Substitutions in a minibinder against a Serratia ficaria DUF1367 protein

The target is a DUF1367 family protein from Serratia ficaria: MRPIGDRRNLKHHRKFWKLLELGFSYWEPNWTFVSDPEKWIAHEVAKTLAAQAGDPLLYDSITKLIADSVLQRVAAQRQRRFDAEAVKTTEAYLNHVMVKAGFYDLAANPDGGTLKQRWSIAFVNMSQEKFDKVYNGVAGVIWNETLQQHFTDEYDMKQMVNQLMNF

The starting design is a 70-residue minibinder: DDDFFGSGMSEDELRELRRLARERLGGYPPEVIRLFIYTVMAFAAETDKFTMEIVEKALDAFIKKLKAAQ

The two are predicted to dock like this:
């Protein structure tokens, strides 16, 4: 028997959240929020620190790592402020990938336009069949947009998600 | 934001870093001060060679680079 709103597989629901968390961890900042002079400053400061600390030739990769980490954090902060409706959180990422995968309804915006309101994935509101479609569509978006450059293929990404299920 | 990076520095070192940066870089746009502070904090978090002496010498060298870029 399948009552209205078939109950979803709890393991599959946990897997969805692990996939989302994995994608979120690689969600890159928009580098257009940092200027070329700011990039120069961060790199030159890192170079002077490395030079004073020891052998500058040994520190080239560390210098780049340090400067890029600073610029990445600044870019992310500015992106959050510019995108005032979307805080970079797991919930914001869920909304982003659900909308990109097509799992939304159009709703009236209070100020006269329309907005895309993602479907609820709450346990009691979605059948297993519908959830499977959402999972597969979202996994495709996360792969194509965020994770493709970080894993050899989609199979390797799925294996990482399975490993995360054990933590 | 001073919570931006981990604890490569003590609270006293962070306070001294902020004072030094504002004193020595106060004639430059606020982003120069901010980026200097953040980069020192990131350096301290990523290396075991951090000292405030390194910061002071690096600041002297960086100011020379800023003036040369004028």

All structures and effects on binding described here are computed predictions, and none has been measured.

What happens when the starting binder takes F4M and A58S? The variant scores above it. In the binder's opening loop, M4 keeps the backbone hydrogen bond to target R73 and the contacts with R73 and Q77. In helix 3, S58 still rests against target T48 and L49 and adds a hydrogen bond to the T48 backbone. That bond may help, though the substitutions are not tested separately. Both are carried forward.

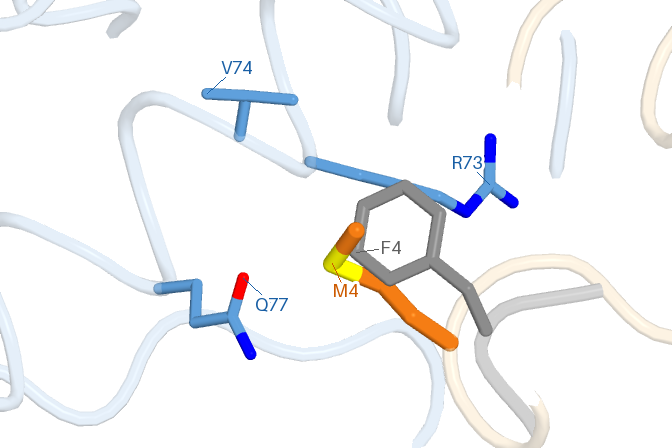
F4M near target R73, V74 and Q77, with the old binder laid onto the new pose, the old side chain gray, the new one orange and target residues blue. The close-ups each come from a single predicted structure, whose polar contacts are dashed; the text follows the consensus of the predictions, so the two can differ.

How do F5Y and S58D compare with the best design so far? They are predicted to impair binding severely. Binder F5 lies against target V70 and R73, whereas Y5 finds no stable contact, and neighboring M4 loses its bond to R73. D58 gives up serine's hydrogen bond and puts a charge beside target L49, where shedding water is probably costly.

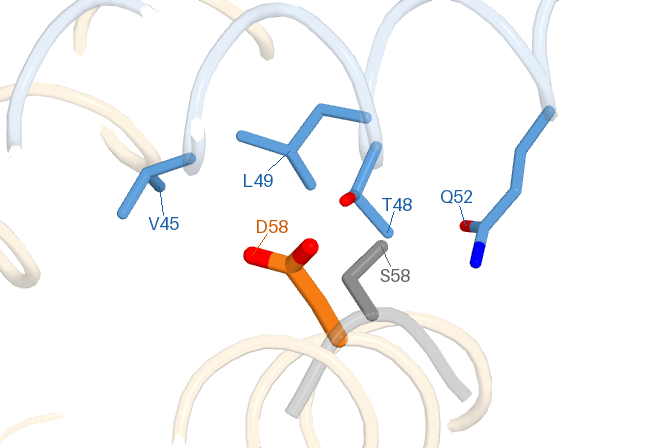
S58D beside target V45, T48, L49 and Q52.

What about I54T and A61H, both in helix 3? This variant comes out behind in the prediction. Binder T54 still meets target L49, Q52 and A53, and H61 still meets T48, but binder S58 loses its hydrogen bond and K65 its packing at T48. Threonine may offer too little nonpolar surface, or histidine may crowd its neighbors.

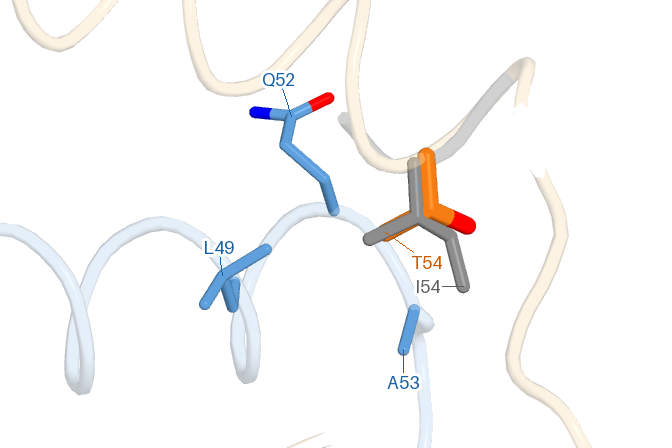
I54T beside target L49, Q52 and A53.

What do L35V and F36W do in helix 2? They are predicted to be strongly deleterious. Binder V35 retains target E38 and I41 and adds A42, while W36 stays on V45, so the local contacts do not explain the drop. Farther away, the binder's opening loop loosens, with M4 leaving target R73 and F5 leaving V70.

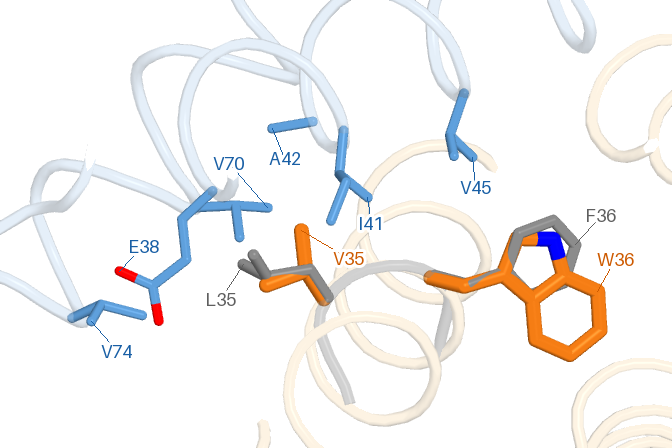
L35V and F36W near target E38, I41, A42 and V45.

Do Y38F and A69N make a difference? The pair is predicted to be neutral. Binder residue 38, in helix 2, touches target V74 with or without its hydroxyl, suggesting that this group is dispensable. At the end of helix 3, asparagine meets target W40 as alanine does. Neither substitution is kept.

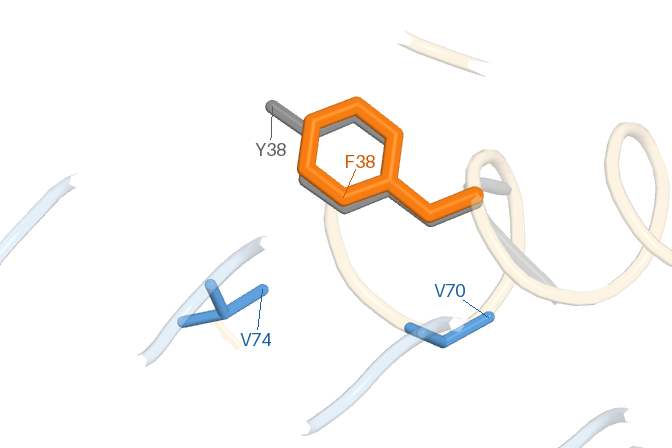
Y38F beside target V70 and V74.

How does the binder fare with E46M and K57R? Together they are predicted to improve binding. At the end of helix 2, E46 forms a salt bridge with target K18 but sits near the like charge of E21. Methionine removes that repulsion, lies against target E21, L65 and I66, and makes a backbone hydrogen bond to K18. In helix 3, K57 only touches target Q52, while arginine also hydrogen bonds to its side chain and backbone. Either change could contribute, and this variant becomes the best design so far.

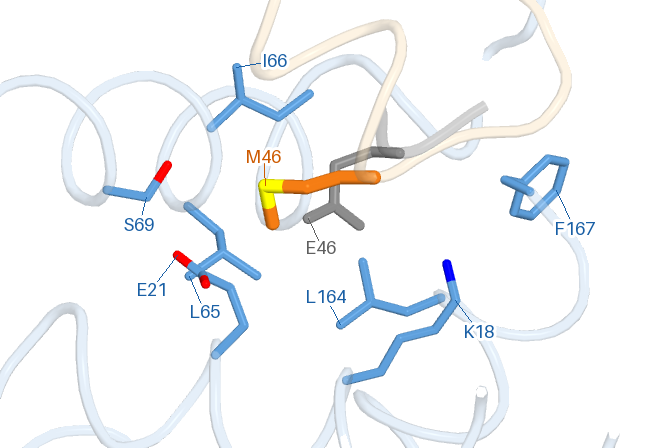
E46M among target K18, E21, L65 and I66.

What follows from M46I and A69M? The variant scores about level with the best design so far, which stays in place. Binder I46 loses target L65 but keeps E21, I66 and the backbone bond to K18, so another nonpolar side chain seems to serve here. Binder M69 stays on target W40, with no evident benefit from its length.

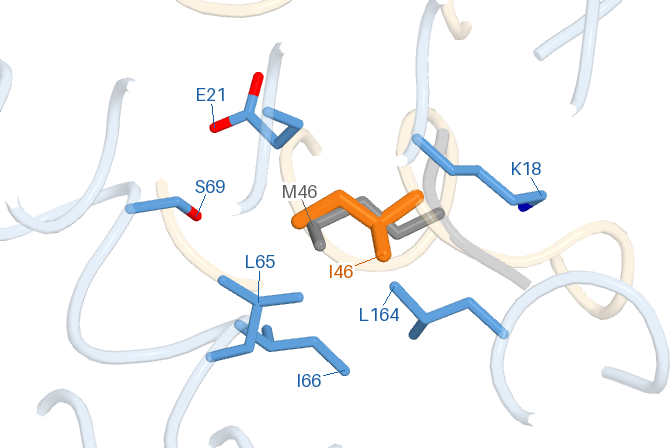
M46I among target K18, E21, L65 and I66.

And V32I with F62K? These are predicted to diminish binding. Binder residue 32, in helix 2, touches target I41 either way. In helix 3, F62 covers target V45, which lysine abandons for a salt bridge with E44 and a hydrogen bond to T48. Binder K65 meanwhile loses contacts with those same partners. The likely reading is that nonpolar packing is traded for polar contacts the binder already had.

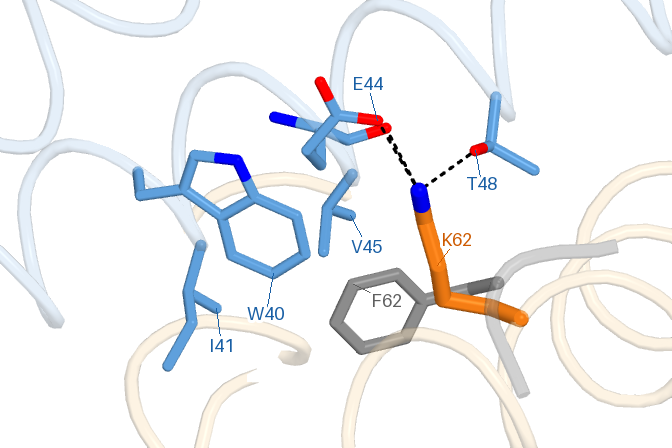
F62K beside target E44, V45 and T48.

What is the effect of pairing F5Y with F43S? The variant scores far below the best design so far. Binder Y5 again has no stable partner, where F5 meets target S69, V70 and R73. In helix 2, F43 nestles against target L49 and L58, but small, polar serine only grazes the target. Binder F50 picks up contacts with those leucines, apparently without making up the loss.

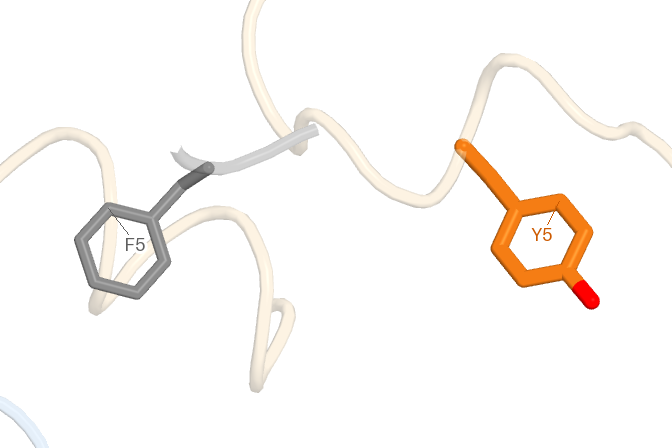
F5Y with the old binder laid onto the new pose and no target residue near enough to draw.

Where do F5Q and T39W leave the design? It comes out far behind in the prediction. The binder cannot be placed reliably, so there are no new contacts to interpret. Binder T39, in helix 2, sits against target V45 and A46, where tryptophan may not fit, and glutamine removes the ring that meets target S69, V70 and R73.

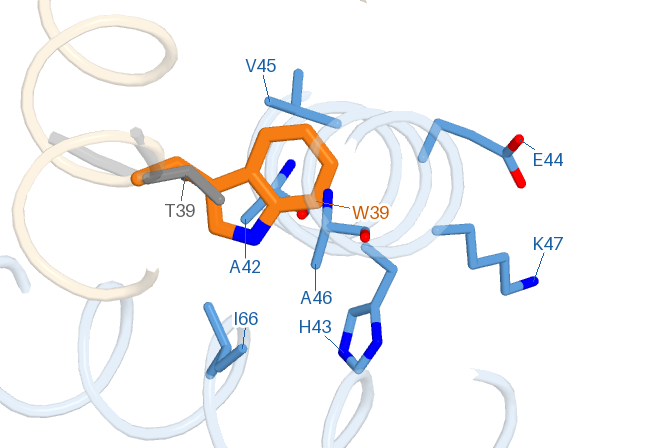
T39W, with the variant laid onto the earlier design's pose, near target A42, V45, A46 and I66.

How about D1K and Y38M? Predicted binding is essentially unchanged, and neither is retained. Binder D1 only brushes target Q77, and K1 has no lasting contact. Binder M38 covers target V70 and V74 as tyrosine does, which suggests that these valines do not require an aromatic partner.

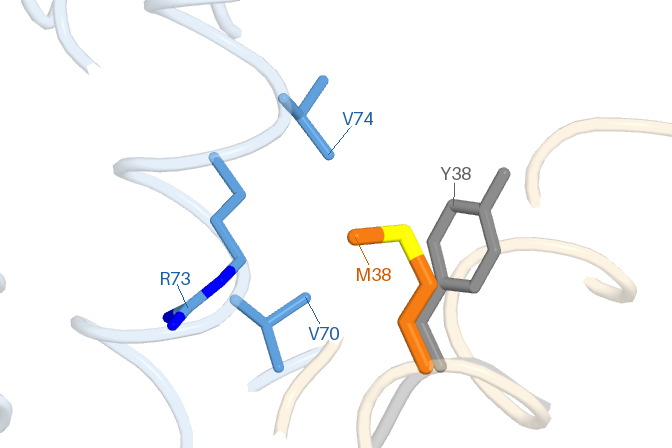
Y38M beside target V70, R73 and V74.

What comes of L35I and A42Y in helix 2? They are predicted to impair binding. Binder I35 keeps target E38 and I41 and adds target A42. The binder's own A42 hardly reaches the target, whereas tyrosine meets E21, S69 and V70 and hydrogen bonds to R73. However, binder F5 loses S69 and V70, and M4 loses R73, so the new ring may displace the loop from a surface it already fills.

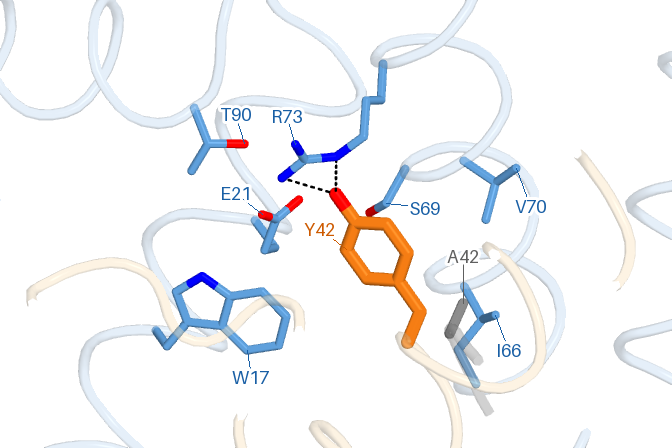
Binder A42Y among target E21, S69, V70 and R73.

How do L35A and F62Q play out? The prediction puts them far behind. Binder A35 keeps target I41 but no longer reaches E38. Binder Q62 stays on target V45 and adds hydrogen bonds to T48 and the E44 backbone, yet the binder's pose shifts. Losing two large nonpolar side chains probably costs more than those bonds return.

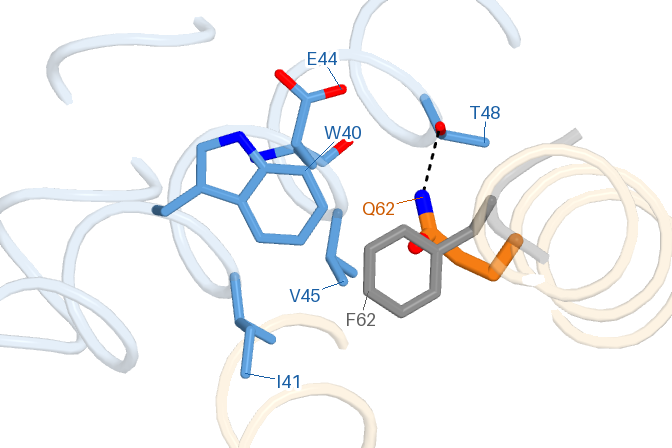
F62Q beside target E44, V45 and T48.

What if the binder carries F43R and R57K? The combination is predicted to be deleterious. Binder R43 keeps target L49 and exchanges L58 for I66, bringing a charge into a hydrophobic patch. Binder K57 still touches target Q52 but lacks arginine's hydrogen bonds. Either could account for the decline.

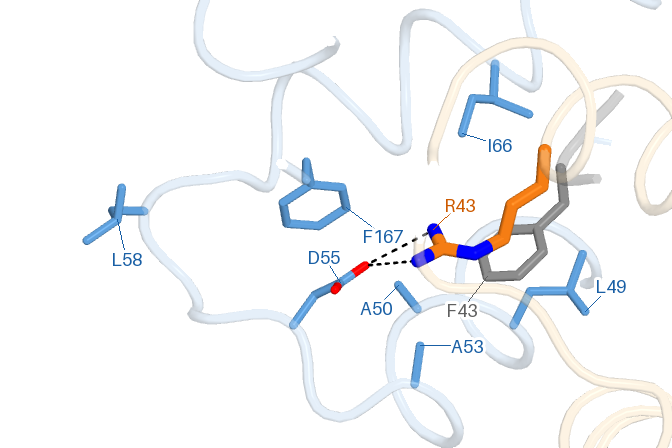
F43R among target L49, L58 and I66.

How does a variant with D3E and F43M rank? It scores below the best design so far. In the opening loop, D3 forms a salt bridge with target R73, hydrogen bonds to R73 and T90, and touches T89. Glutamate, equally charged but longer, holds none of these steadily. Binder M43 keeps target L49 and L58 and adds A46, A50 and I66. The lost loop contacts are a plausible cause, though losing the ring at 43 may also matter.

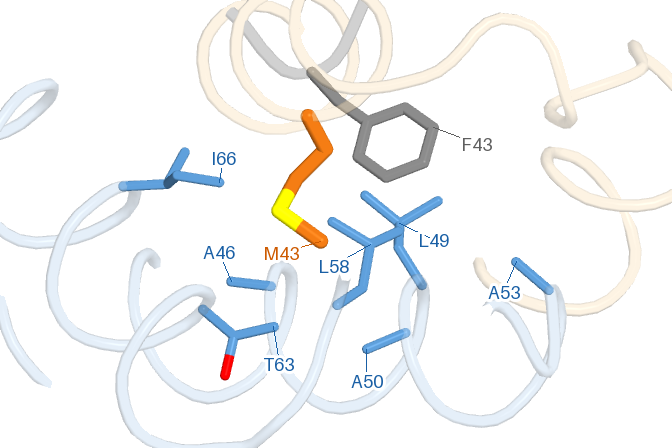
F43M among target A46, L49, A50, L58 and I66.

What do T39V and M46F bring? They are predicted to be neutral and are not carried forward. Binder V39, similar in size to threonine, keeps target V45 and A46 and adds A42 and V70. Binder F46 preserves methionine's contacts and adds target S69. Both sites seem to accept these nonpolar replacements, but the extra contacts bring no predicted gain.

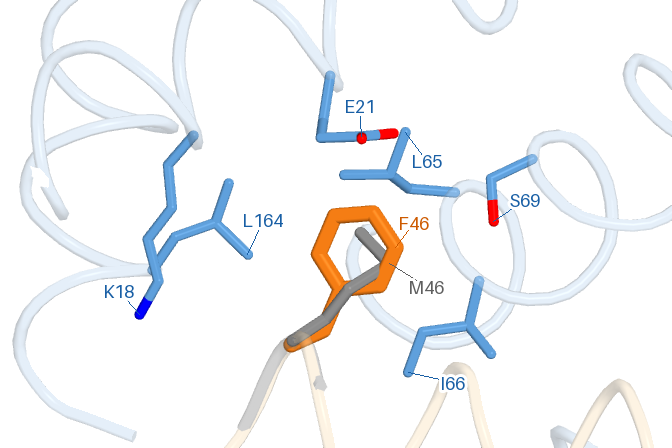
M46F among target K18, E21, L65, I66 and S69.

What happens with I33T and M46E? They are predicted to diminish binding. Binder residue 33, in helix 2, has no lasting target contact in either form. Binder E46 keeps only target I66, losing E21, L65 and the bond to K18. This supports a preference for an uncharged residue at 46, although T33 could also affect the binder's own fold.

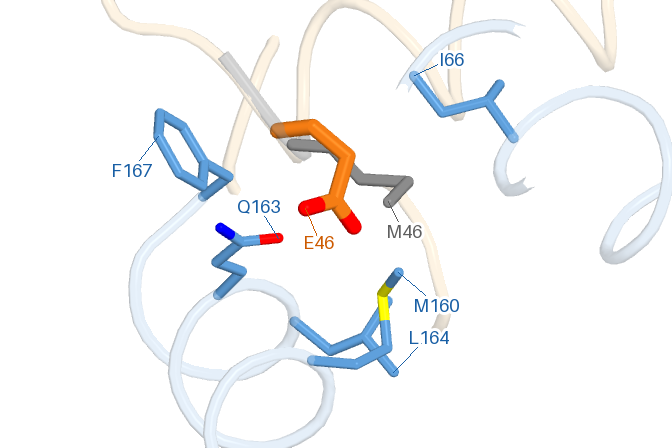
M46E, with the old binder laid onto the new pose, near target I66, L164 and F167.

The best design overall carries F4M, E46M, K57R and A58S, and scores above the start with a confidently predicted interface: DDDMFGSGMSEDELRELRRLARERLGGYPPEVIRLFIYTVMAFAAMTDKFTMEIVERSLDAFIKKLKAAQ

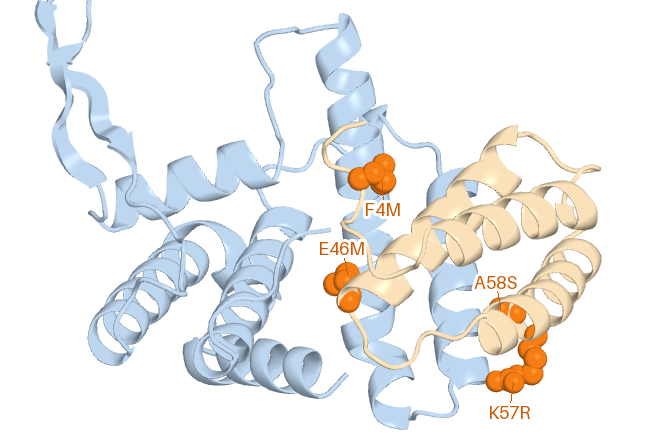
The final complex, with the target pale blue, the binder pale orange and side chains that differ from the start as orange spheres.

What, then, does this target want from a binder? Because the substitutions come in pairs, lessons about single positions are inferences. The predictions favor a nonpolar core, with binder L35 on target E38 and I41, F43 on L49 and L58, and F62 on V45. In the binder's opening loop, they favor aspartate at 3 for target R73 and T90, and phenylalanine at 5 for S69, V70 and R73. Binder position 46 suits methionine, isoleucine or phenylalanine, while arginine at 57 offers hydrogen bonds to target Q52. Binder positions 38 and 69 tolerate the replacements tried.

The predictions disfavor charges at binder positions 43, 46, 58 and 62, more polar replacements for F5, F43, I54 and F62, and large rings at 39 and 42. They tend to favor preserving the core and the loop over adding contacts at their expense.